Interviewer: The target is a bacterial DUF3768 domain-containing protein: MTSPTPPSSLSRLAEQNDAFRKGLPDSPALKGQRVHTRGVDAFGLEIVLDIWARVRRFDQFTDGNDPHGEHDFGSFVHPVAGKIFWKIDYYDRDYHMGSDDPCDPDQTRRVLTVLLAEEY

The starting antibody Fv, numbered sequentially along each chain, is: VH: QVQLVQSGAEVKKPGSSVKVSCKASGGTFDDLYIHWVRQAPGQGLEWMGIIAHSILFEYYNQRFKGRVTITADESTSTAYMELSSLRSEDTAVYYCARNWYEEKSKLLLTVWGQGTLVTVSS VL: DIVMTQTPLSLSVTPGQPASISCRSSQSLVRYGNKYRQHWYLQKPGQSPQLLIYEVSNRFSGVPDRFSGSGSGTDFTLKISRVEAEDVGVYYCMQSLFTPFTFGQGTKLEIK

In silico complex, binder last:
């Protein structure tokens, strides 16, 4: 008998990643950081705010950009800033190594990074 | 009648911290985009930073990096500014401000709180 | 940081006469859509600042039409066609294109 958790773990992981990105009130246990690169910052605060709003609202997951259904990566074209990527990475509690169980919010620290496509 | 109401004046010793609250009241509102601006006695205005809580975003004037933290509580429509490691030159009136008009940029400061005097003295 | 330089820093005006305040930014304030992110605020004695003019030339709601703004690039001007007693206070130019947002030093307007 293989592990019974992978399908439910993926569904839970996607829900956790959406909650972290969107700041949903039901997931206060999801710890981490939300950052953007200097390249994004250079567009100025008005554009940066619009980029972050689009990241929060993003919902266009496809088999091509989200093949595992984790909701941990996305891209869109911003009318001023060009192609934007966002990604969520899973770290241990000290941000030193990857998390051993990304679905466990106690041992996992998420880093959501917003960046220009050329910075990837 | 749209208002931003701030917490009262404070007297602090050097090296301590202060936390000023700013509560939005009146009118219809469901977003928190709050700026903080300070004014030392007899001086001009200095922008400290912004919280855009609805998109999980904060940005700080680098002059205050490491000493200022801006937070918000959406359930109470209240923003907070905390300034640590206080020095005498931090004596100032601290204002919160925001845009209340949805048709305008969220970066316009159309509504201002009454100001909170923070005095840092030994 | 963008430096906003106001002139004059103090202005004494006879009631009914015009006044003009200049503001120069250390960099151009146009970036997207040909809209300048330059604004004017008034702080009356004992009060919080209030918005007068946004994006160079737009009067904010409730601002009398004797106030007007103009400018482009790095040079901006606030004009009051006929100064009234209620116009006393400190006028600040401000930019919101580059972080940190910055204000000019202020121009104190008094009635003589």
């Amino acid at each position: 008998m293989t592990s019974p958790t992978p399908p439910s773990s993926l569904s839970r992981l996607a829900e956790q990643n959406d909650a972290f990105r969107k700041g949903l009130p039901d997931s206060p246990a999801l710890k981490g950081q939300r950052v953007h690169t200097r390249g994004v910052d250079a567009f100025g605060l008005e554009i940066v705010l619009d980029i972050w709003a689009r990241v929060r609202r993003f919902d266009q997951f496809t088999d091509g950009n989200d093949p595992h259904g984790e909701h941990d990566f996305g891209s869109f074209v911003h009318p001023v800033a060009g192609k934007i990527f966002w990604k969520i990475d899973y770290y241990d509690r000290d941000y030193h190594m990857g998390s051993d169980d990304p679905c466990d919010p106690d041992q996992t620290r998420r880093v959501l990074t917003v960046l220009l496509a050329e910075e990837y | 009648q749209v208002q931003l109401v701030q917490s009262g004046a404070e007297v602090k010793k050097p090296g301590s911290s202060v936390k000023v609250s700013c509560k939005a009241s009146g009118g219809t509102f469901d977003d928190l985009y709050i700026h903080w601006v300070r004014q030392a006695p007899g001086q001009g205005l200095e922008w400290m930073g912004i919280i855009a809580h609805s998109i999980l975003f904060e940005y700080y004037n680098q002059r205050f990096k490491g000493r200022v933290t801006i937070t918000a509580d959406e359930s109470t429509s209240t923003a907070y500014m905390e300034l640590s490691s206080l020095r005498s030159e931090d004596t100032a009136v601290y204002y919160c401000a925001r845009n209340w008009y949805e048709e305008k940029s969220k970066l316009l400061l159309t509504v201002w709180g009454q100001g909170t005097l923070v005095t840092v003295s030994s | 940081d963008i430096v906003m330089t106001q002139t004059p820093l103090s202005l004494s005006v006879t009631p009914g006469q015009p006044a003009s305040i200049s503001c120069r930014s250390s960099q151009s304030l146009v970036r997207y859509g040909n809209k300048y992110r330059q604004h004017w605020y008034l702080q009356k004695p004992g009060q919080s600042p209030q918005l007068l003019i946004y994006e160079v030339s737009n009067r904010f709601s409730g601002v009398p039409d004797r106030f007007s703004g103009s400018g482009s690039g790095t040079d901006f001007t606030l004009k009051i066609s006929r100064v009234e007693a209620e116009d006393v206070g400190v006028y600040y130019c401000m930019q919101s294109l580059f972080t940190p947002f910055t204000f000019g030093q202020g121009t104190k307007l008094e009635i003589k």

Every structure and outcome here is predicted, and nothing rests on measured binding.

The first round makes light R31S and F101Y. Light R31 hydrogen-bonds to the target's A42 backbone and rests against its F43, while light F101 meets target L45. What happens?

Designer: The design ranks worse than the start, which remains our reference, the best so far. Tyrosine still reaches target L45, but serine holds neither of arginine's contacts, probably because it is too short.

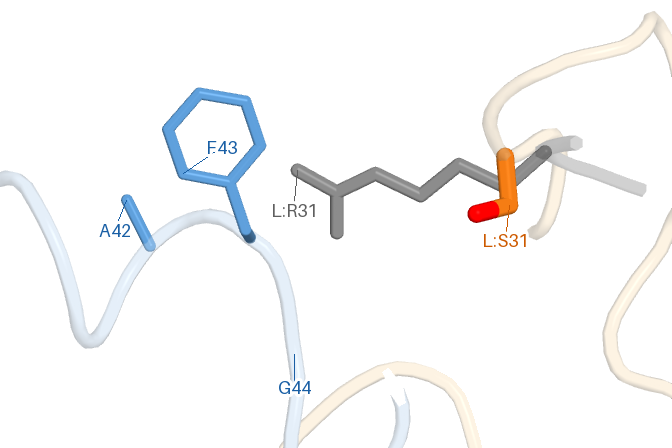
Light R31S near target A42, F43 and G44, with the old side chain gray, the new one orange and the target blue. Only one of the repeated predictions is pictured each time, with dashes for its possible hydrogen bonds; the text goes by what most predictions agree on, which may be fewer bonds.

Interviewer: Next are heavy F57V and light T99L. The phenylalanine, in CDR-H2, sits among target H36, L45, V48, L49 and W52; the threonine touches target L45.

Designer: Computed binding goes down. Leucine keeps threonine's contact, but valine only grazes target H36, and likely cannot fill this largely hydrophobic site.

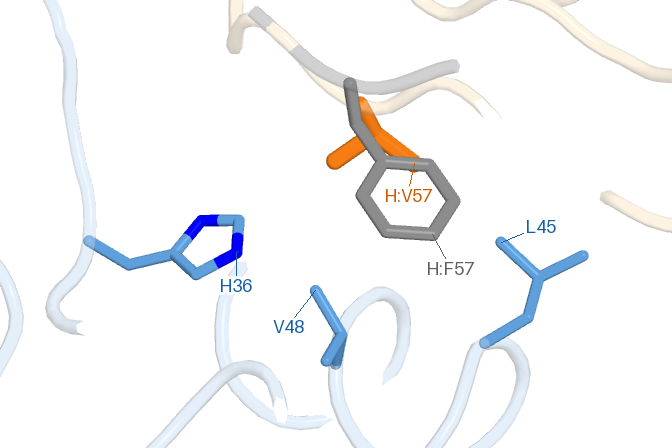
Heavy F57V with target H36, L45 and V48, the old binder overlaid on the new pose.

Interviewer: And heavy L56W with L107Y? The first leucine lies against target G23 and R34, the second against target L45, E46 and L49.

Designer: That ranks far lower, with no reliable binding pose. Crowding by the larger rings is plausible, but only a guess.

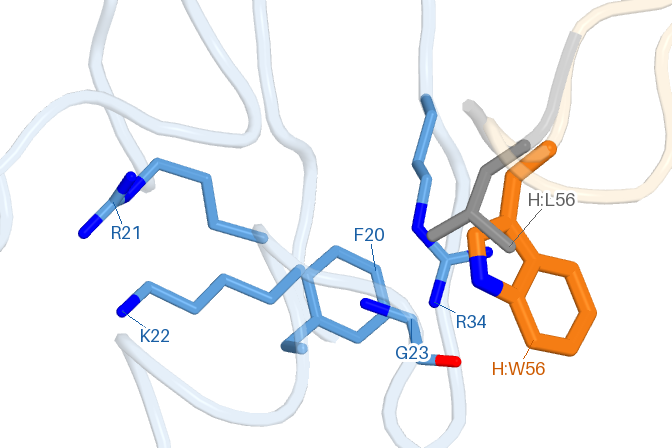
Heavy L56W beside target K22, G23 and R34.

Interviewer: What about heavy I55T, heavy Y59W and light T99S? The isoleucine covers target L49, W52 and A53. The tyrosine hydrogen-bonds to target D41 and, like light T99, touches target L45.

Designer: The predicted effect is strongly negative, and the pose is uncertain. Losing the tyrosine hydroxyl and trimming hydrophobic surface could both contribute.

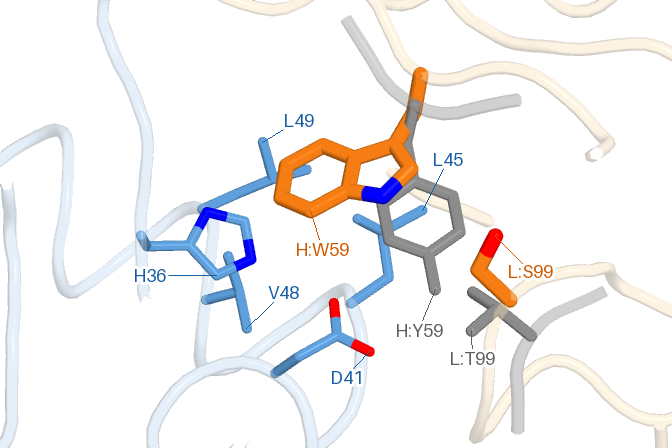
Heavy Y59W and light T99S near target H36, D41 and L45.

Interviewer: Now heavy L56I, heavy L107Y and light R31V, changing the leucines at target R34 and L45 and the arginine bonded to target A42.

Designer: It ranks far worse, and the antibody cannot be placed with confidence. Heavy L107Y appears in two large drops, which makes it suspect without isolating it.

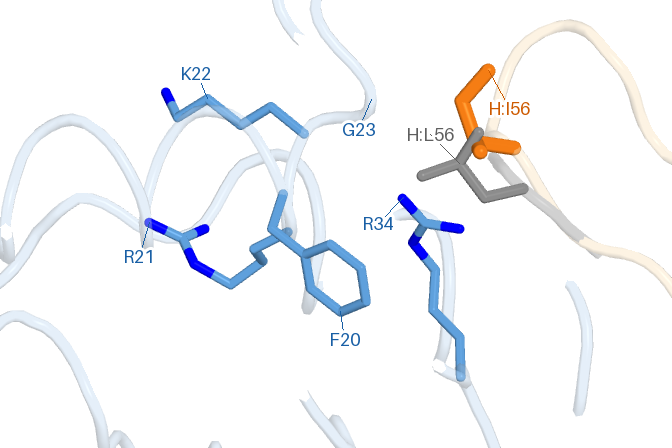
Heavy L56I beside target K22, G23 and R34.

Interviewer: Heavy S54 makes a backbone hydrogen bond to target R56, and light F101 touches target L45. How do heavy S54D and light F101Y fare?

Designer: They are predicted to be harmful. Both interactions survive, so the contacts don't explain it, although light F101Y has now featured in two losses.

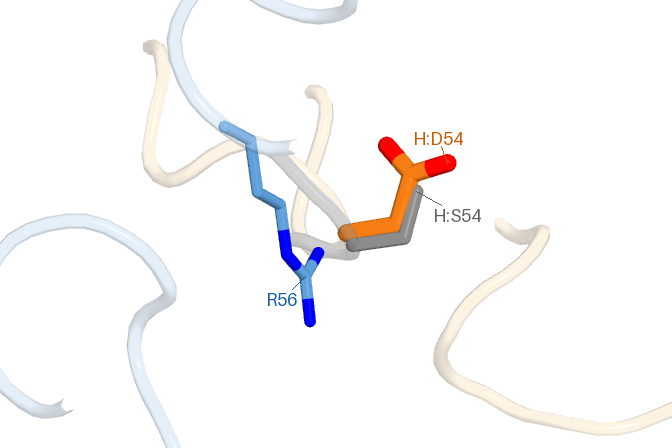
Heavy S54D with target R56.

Interviewer: Then heavy L56Y and L107M, replacing the leucine on target G23 and R34 and the one on target L45, E46 and L49?

Designer: The pair ranks lower, without a trustworthy pose. Perhaps tyrosine is too bulky there, or methionine fits the target helix less neatly than leucine.

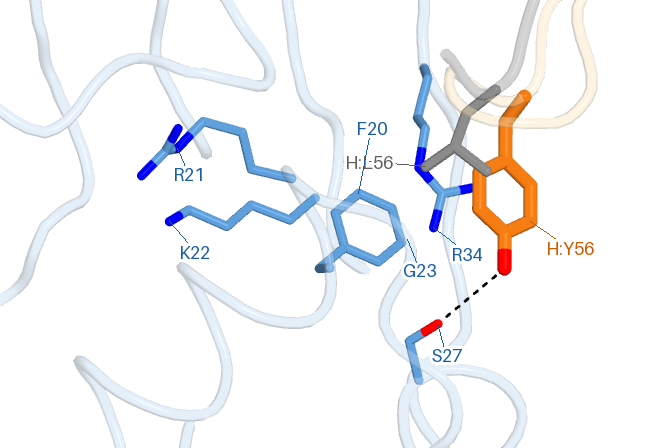
Heavy L56Y near target G23, S27 and R34.

Interviewer: This round combines heavy I55L, heavy L56A and light F98L. Heavy I55 contacts target L49, W52 and A53, heavy L56 contacts target G23 and R34, and light F98 has no consistent partner.

Designer: Computed binding goes up, and all three enter the reference. Heavy L55 keeps target L49 and A53, heavy A56 skims target G23 and R56, and light L98 brushes target A42 and G44. Light Y32 also takes over target F43 from light R31. Alanine may let CDR-H2 settle more comfortably, but no single mutation can claim the gain.

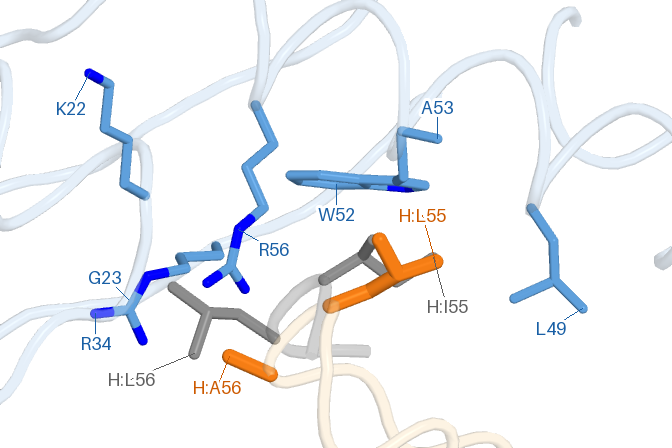
Heavy I55L and L56A with target G23, R34, L49, W52, A53 and R56.

Interviewer: What of heavy W100R and light V30L, where neither original residue steadily touches the target?

Designer: They are predicted to be harmless, with the ranking about level. The replacements don't engage the target either, which probably explains it. The reference stands.

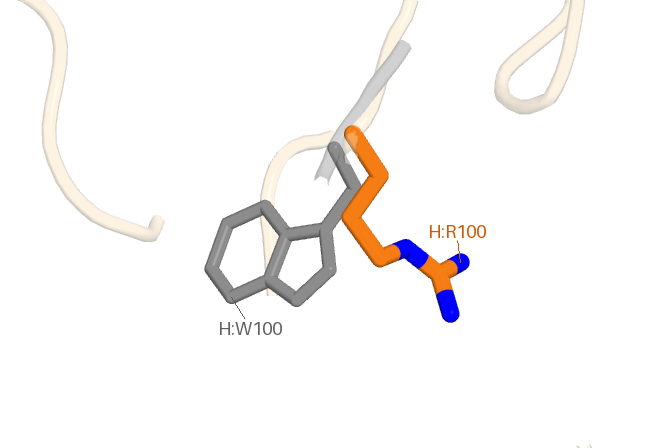
Heavy W100R, with no target residue close enough to draw.

Interviewer: Heavy W100R returns with heavy T28S and light F101P. Only the phenylalanine has a regular contact, with target L45.

Designer: This ranks higher and becomes the reference. Proline gives up that contact, but light T99 now hydrogen-bonds to the target's L45 backbone, and heavy W47 rests against the same residue. Light R37 adds packing against target E46, while heavy L55 leaves target L49. Proline may reshape CDR-L3 favorably, though its effect isn't isolated.

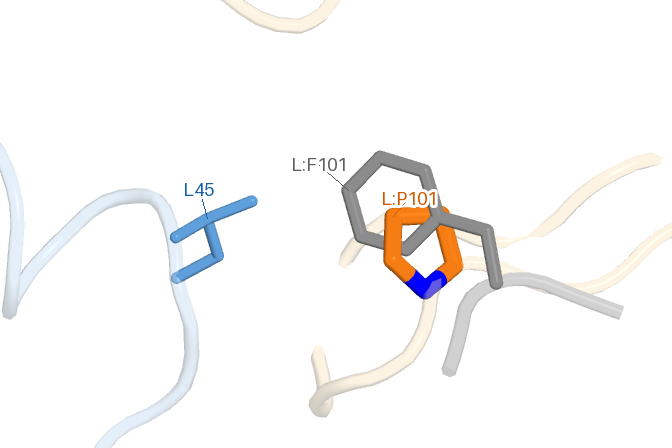
Light F101P with target L45.

Interviewer: Next come heavy L55I, heavy K106P and light P101F. Heavy L55 now lies against target W52, A53 and R56, heavy K106 grazes target L49, and light P101 has no stable contact.

Designer: Computed binding goes down sharply. Isoleucine regains target L49, phenylalanine regains target L45, and the new proline meets target E46. However, heavy W47 and Y59 lose target L45, and heavy A56 loses target R34. The local gains seem to cost packing elsewhere.

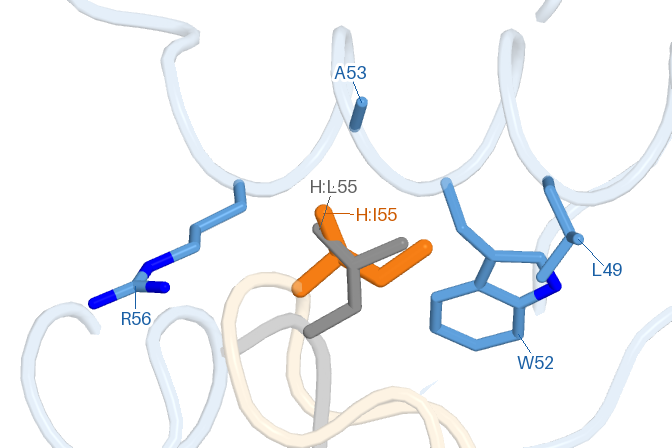
Heavy L55I with target L49, W52, A53 and R56.

Interviewer: How about heavy F57T, heavy Y59W and light T99S? The phenylalanine fills the site around target V48, the tyrosine bonds to target D41, and the threonine bonds to the target's L45 backbone.

Designer: The combination ranks far worse and yields no dependable pose. Threonine probably cannot replace the aromatic ring. The other two mutations also shared an earlier large drop, so the blame cannot be divided.

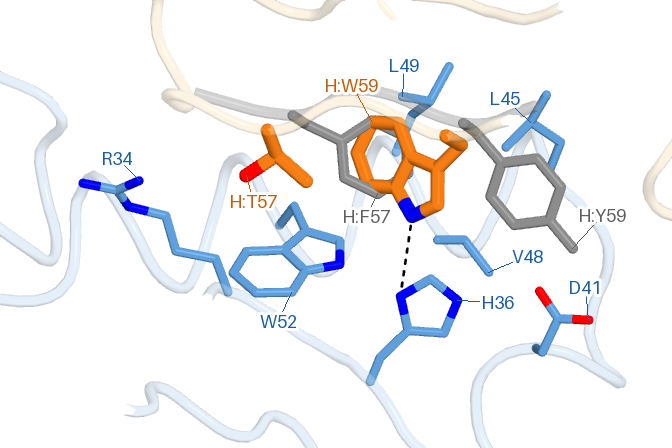
Heavy Y59W and F57T among target H36, D41, L45, V48 and W52.

Interviewer: And heavy I50M, F57Y and S105R? The isoleucine touches target L45, the phenylalanine occupies that same hydrophobic site, and the serine just reaches target E46.

Designer: They are predicted to be very harmful. Methionine shifts to target L49, and tyrosine keeps the ring's other partners but loses target L45. Arginine merely brushes target E46, despite their opposite charges. Uncovering that target leucine is a likely cost.

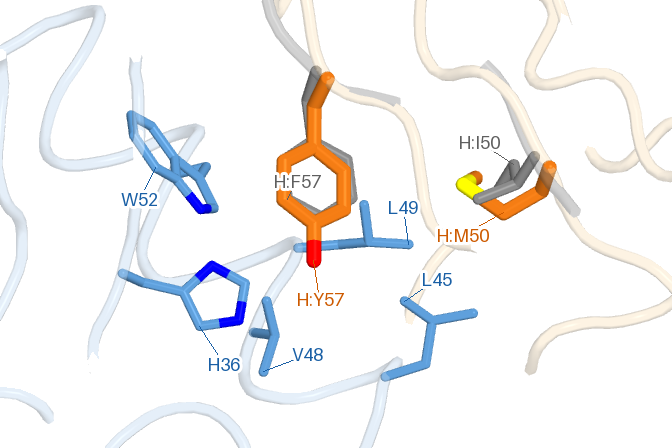
Heavy F57Y and I50M with target H36, L45, V48, L49 and W52.

Interviewer: Now heavy T110S and light L97E. The threonine has no lasting target contact, and the leucine skims target F43, G44 and L45.

Designer: The predicted effect is positive, so both join the reference. The new serine has no steady partner, and glutamate only grazes target F43 and G44. Meanwhile, target E46 gains a hydrogen bond from heavy S105 and loses its salt bridge to light R37. The benefit may be indirect; the contacts don't settle why.

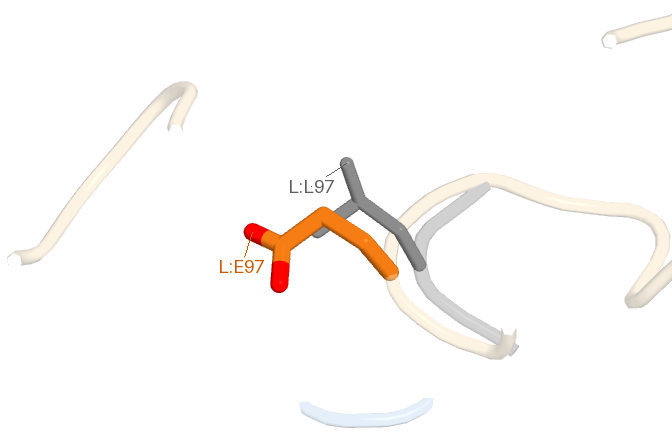
Light L97E, with no target residue close enough to draw.

Interviewer: What follows from light R31F, Q38L and S96T? The arginine bonds to the target's A42 backbone, the glutamine has no regular contact, and the serine brushes target E46.

Designer: Computed binding is about unchanged, and the reference stays. Neither phenylalanine nor leucine engages the target, and threonine behaves like serine. The arginine's bond therefore looks dispensable here, unless the other mutations compensate.

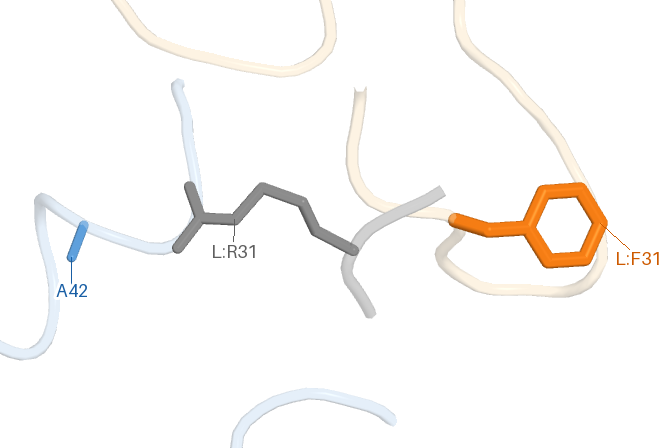
Light R31F with target A42.

Interviewer: Consider heavy S105R with light Y32W and E97Y. The serine bonds to target E46, the tyrosine lies against target F43 and V80, and the glutamate skims target F43 and G44.

Designer: That ranks lower. The light replacements keep their predecessors' contacts, but heavy R105 lets go of target E46. Losing serine's short hydrogen bond may matter, even though light R37 recovers its salt bridge.

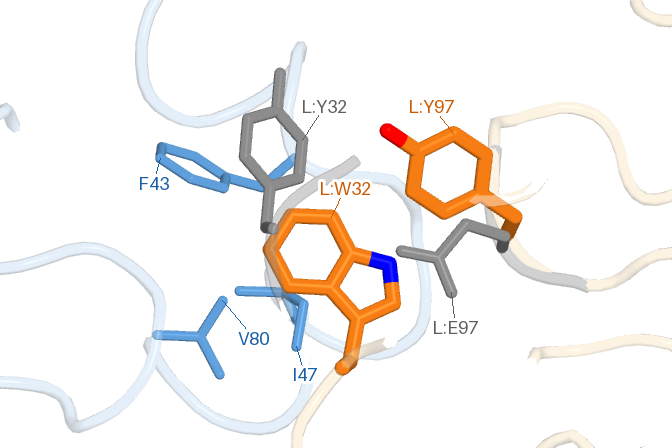
Light Y32W and E97Y with target F43, I47 and V80, the old binder overlaid on the new pose.

Interviewer: Which design is best overall?

Designer: The one carrying heavy T28S, I55L, L56A, W100R and T110S, plus light L97E, F98L and F101P. It ranks far better than the start, with moderate confidence in its predicted interface: VH: QVQLVQSGAEVKKPGSSVKVSCKASGGSFDDLYIHWVRQAPGQGLEWMGIIAHSLAFEYYNQRFKGRVTITADESTSTAYMELSSLRSEDTAVYYCARNRYEEKSKLLLSVWGQGTLVTVSS VL: DIVMTQTPLSLSVTPGQPASISCRSSQSLVRYGNKYRQHWYLQKPGQSPQLLIYEVSNRFSGVPDRFSGSGSGTDFTLKISRVEAEDVGVYYCMQSELTPPTFGQGTKLEIK

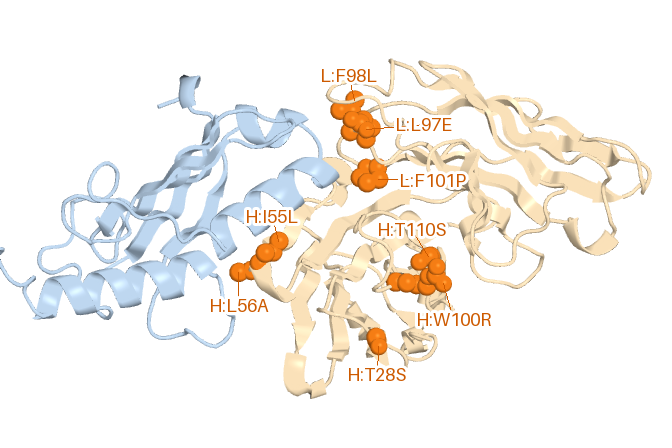
The final complex, target pale blue and binder pale orange, with changed side chains as orange spheres.

Interviewer: So what does this target want from a binder?

Designer: The predictions favor hydrophobic cover over the target helix from L45 to A53: phenylalanine at heavy 57, leucines at heavy 55 and 107, and tryptophan at heavy 47. Light Y32 adds an aromatic ring against target F43 and V80.

Around that core they favor hydrogen bonds, from heavy Y59 to target D41, heavy S105 to target E46, the heavy S54 backbone to target R56, and light T99 to the target's L45 backbone. Compact residues appear to suit heavy 56 and light 101.

They disfavor replacing heavy F57 or Y59, adding bulk at heavy 56, 105 or 107, and stripping several contacts from target L45. Since every round combines mutations, each single-position preference remains an inference.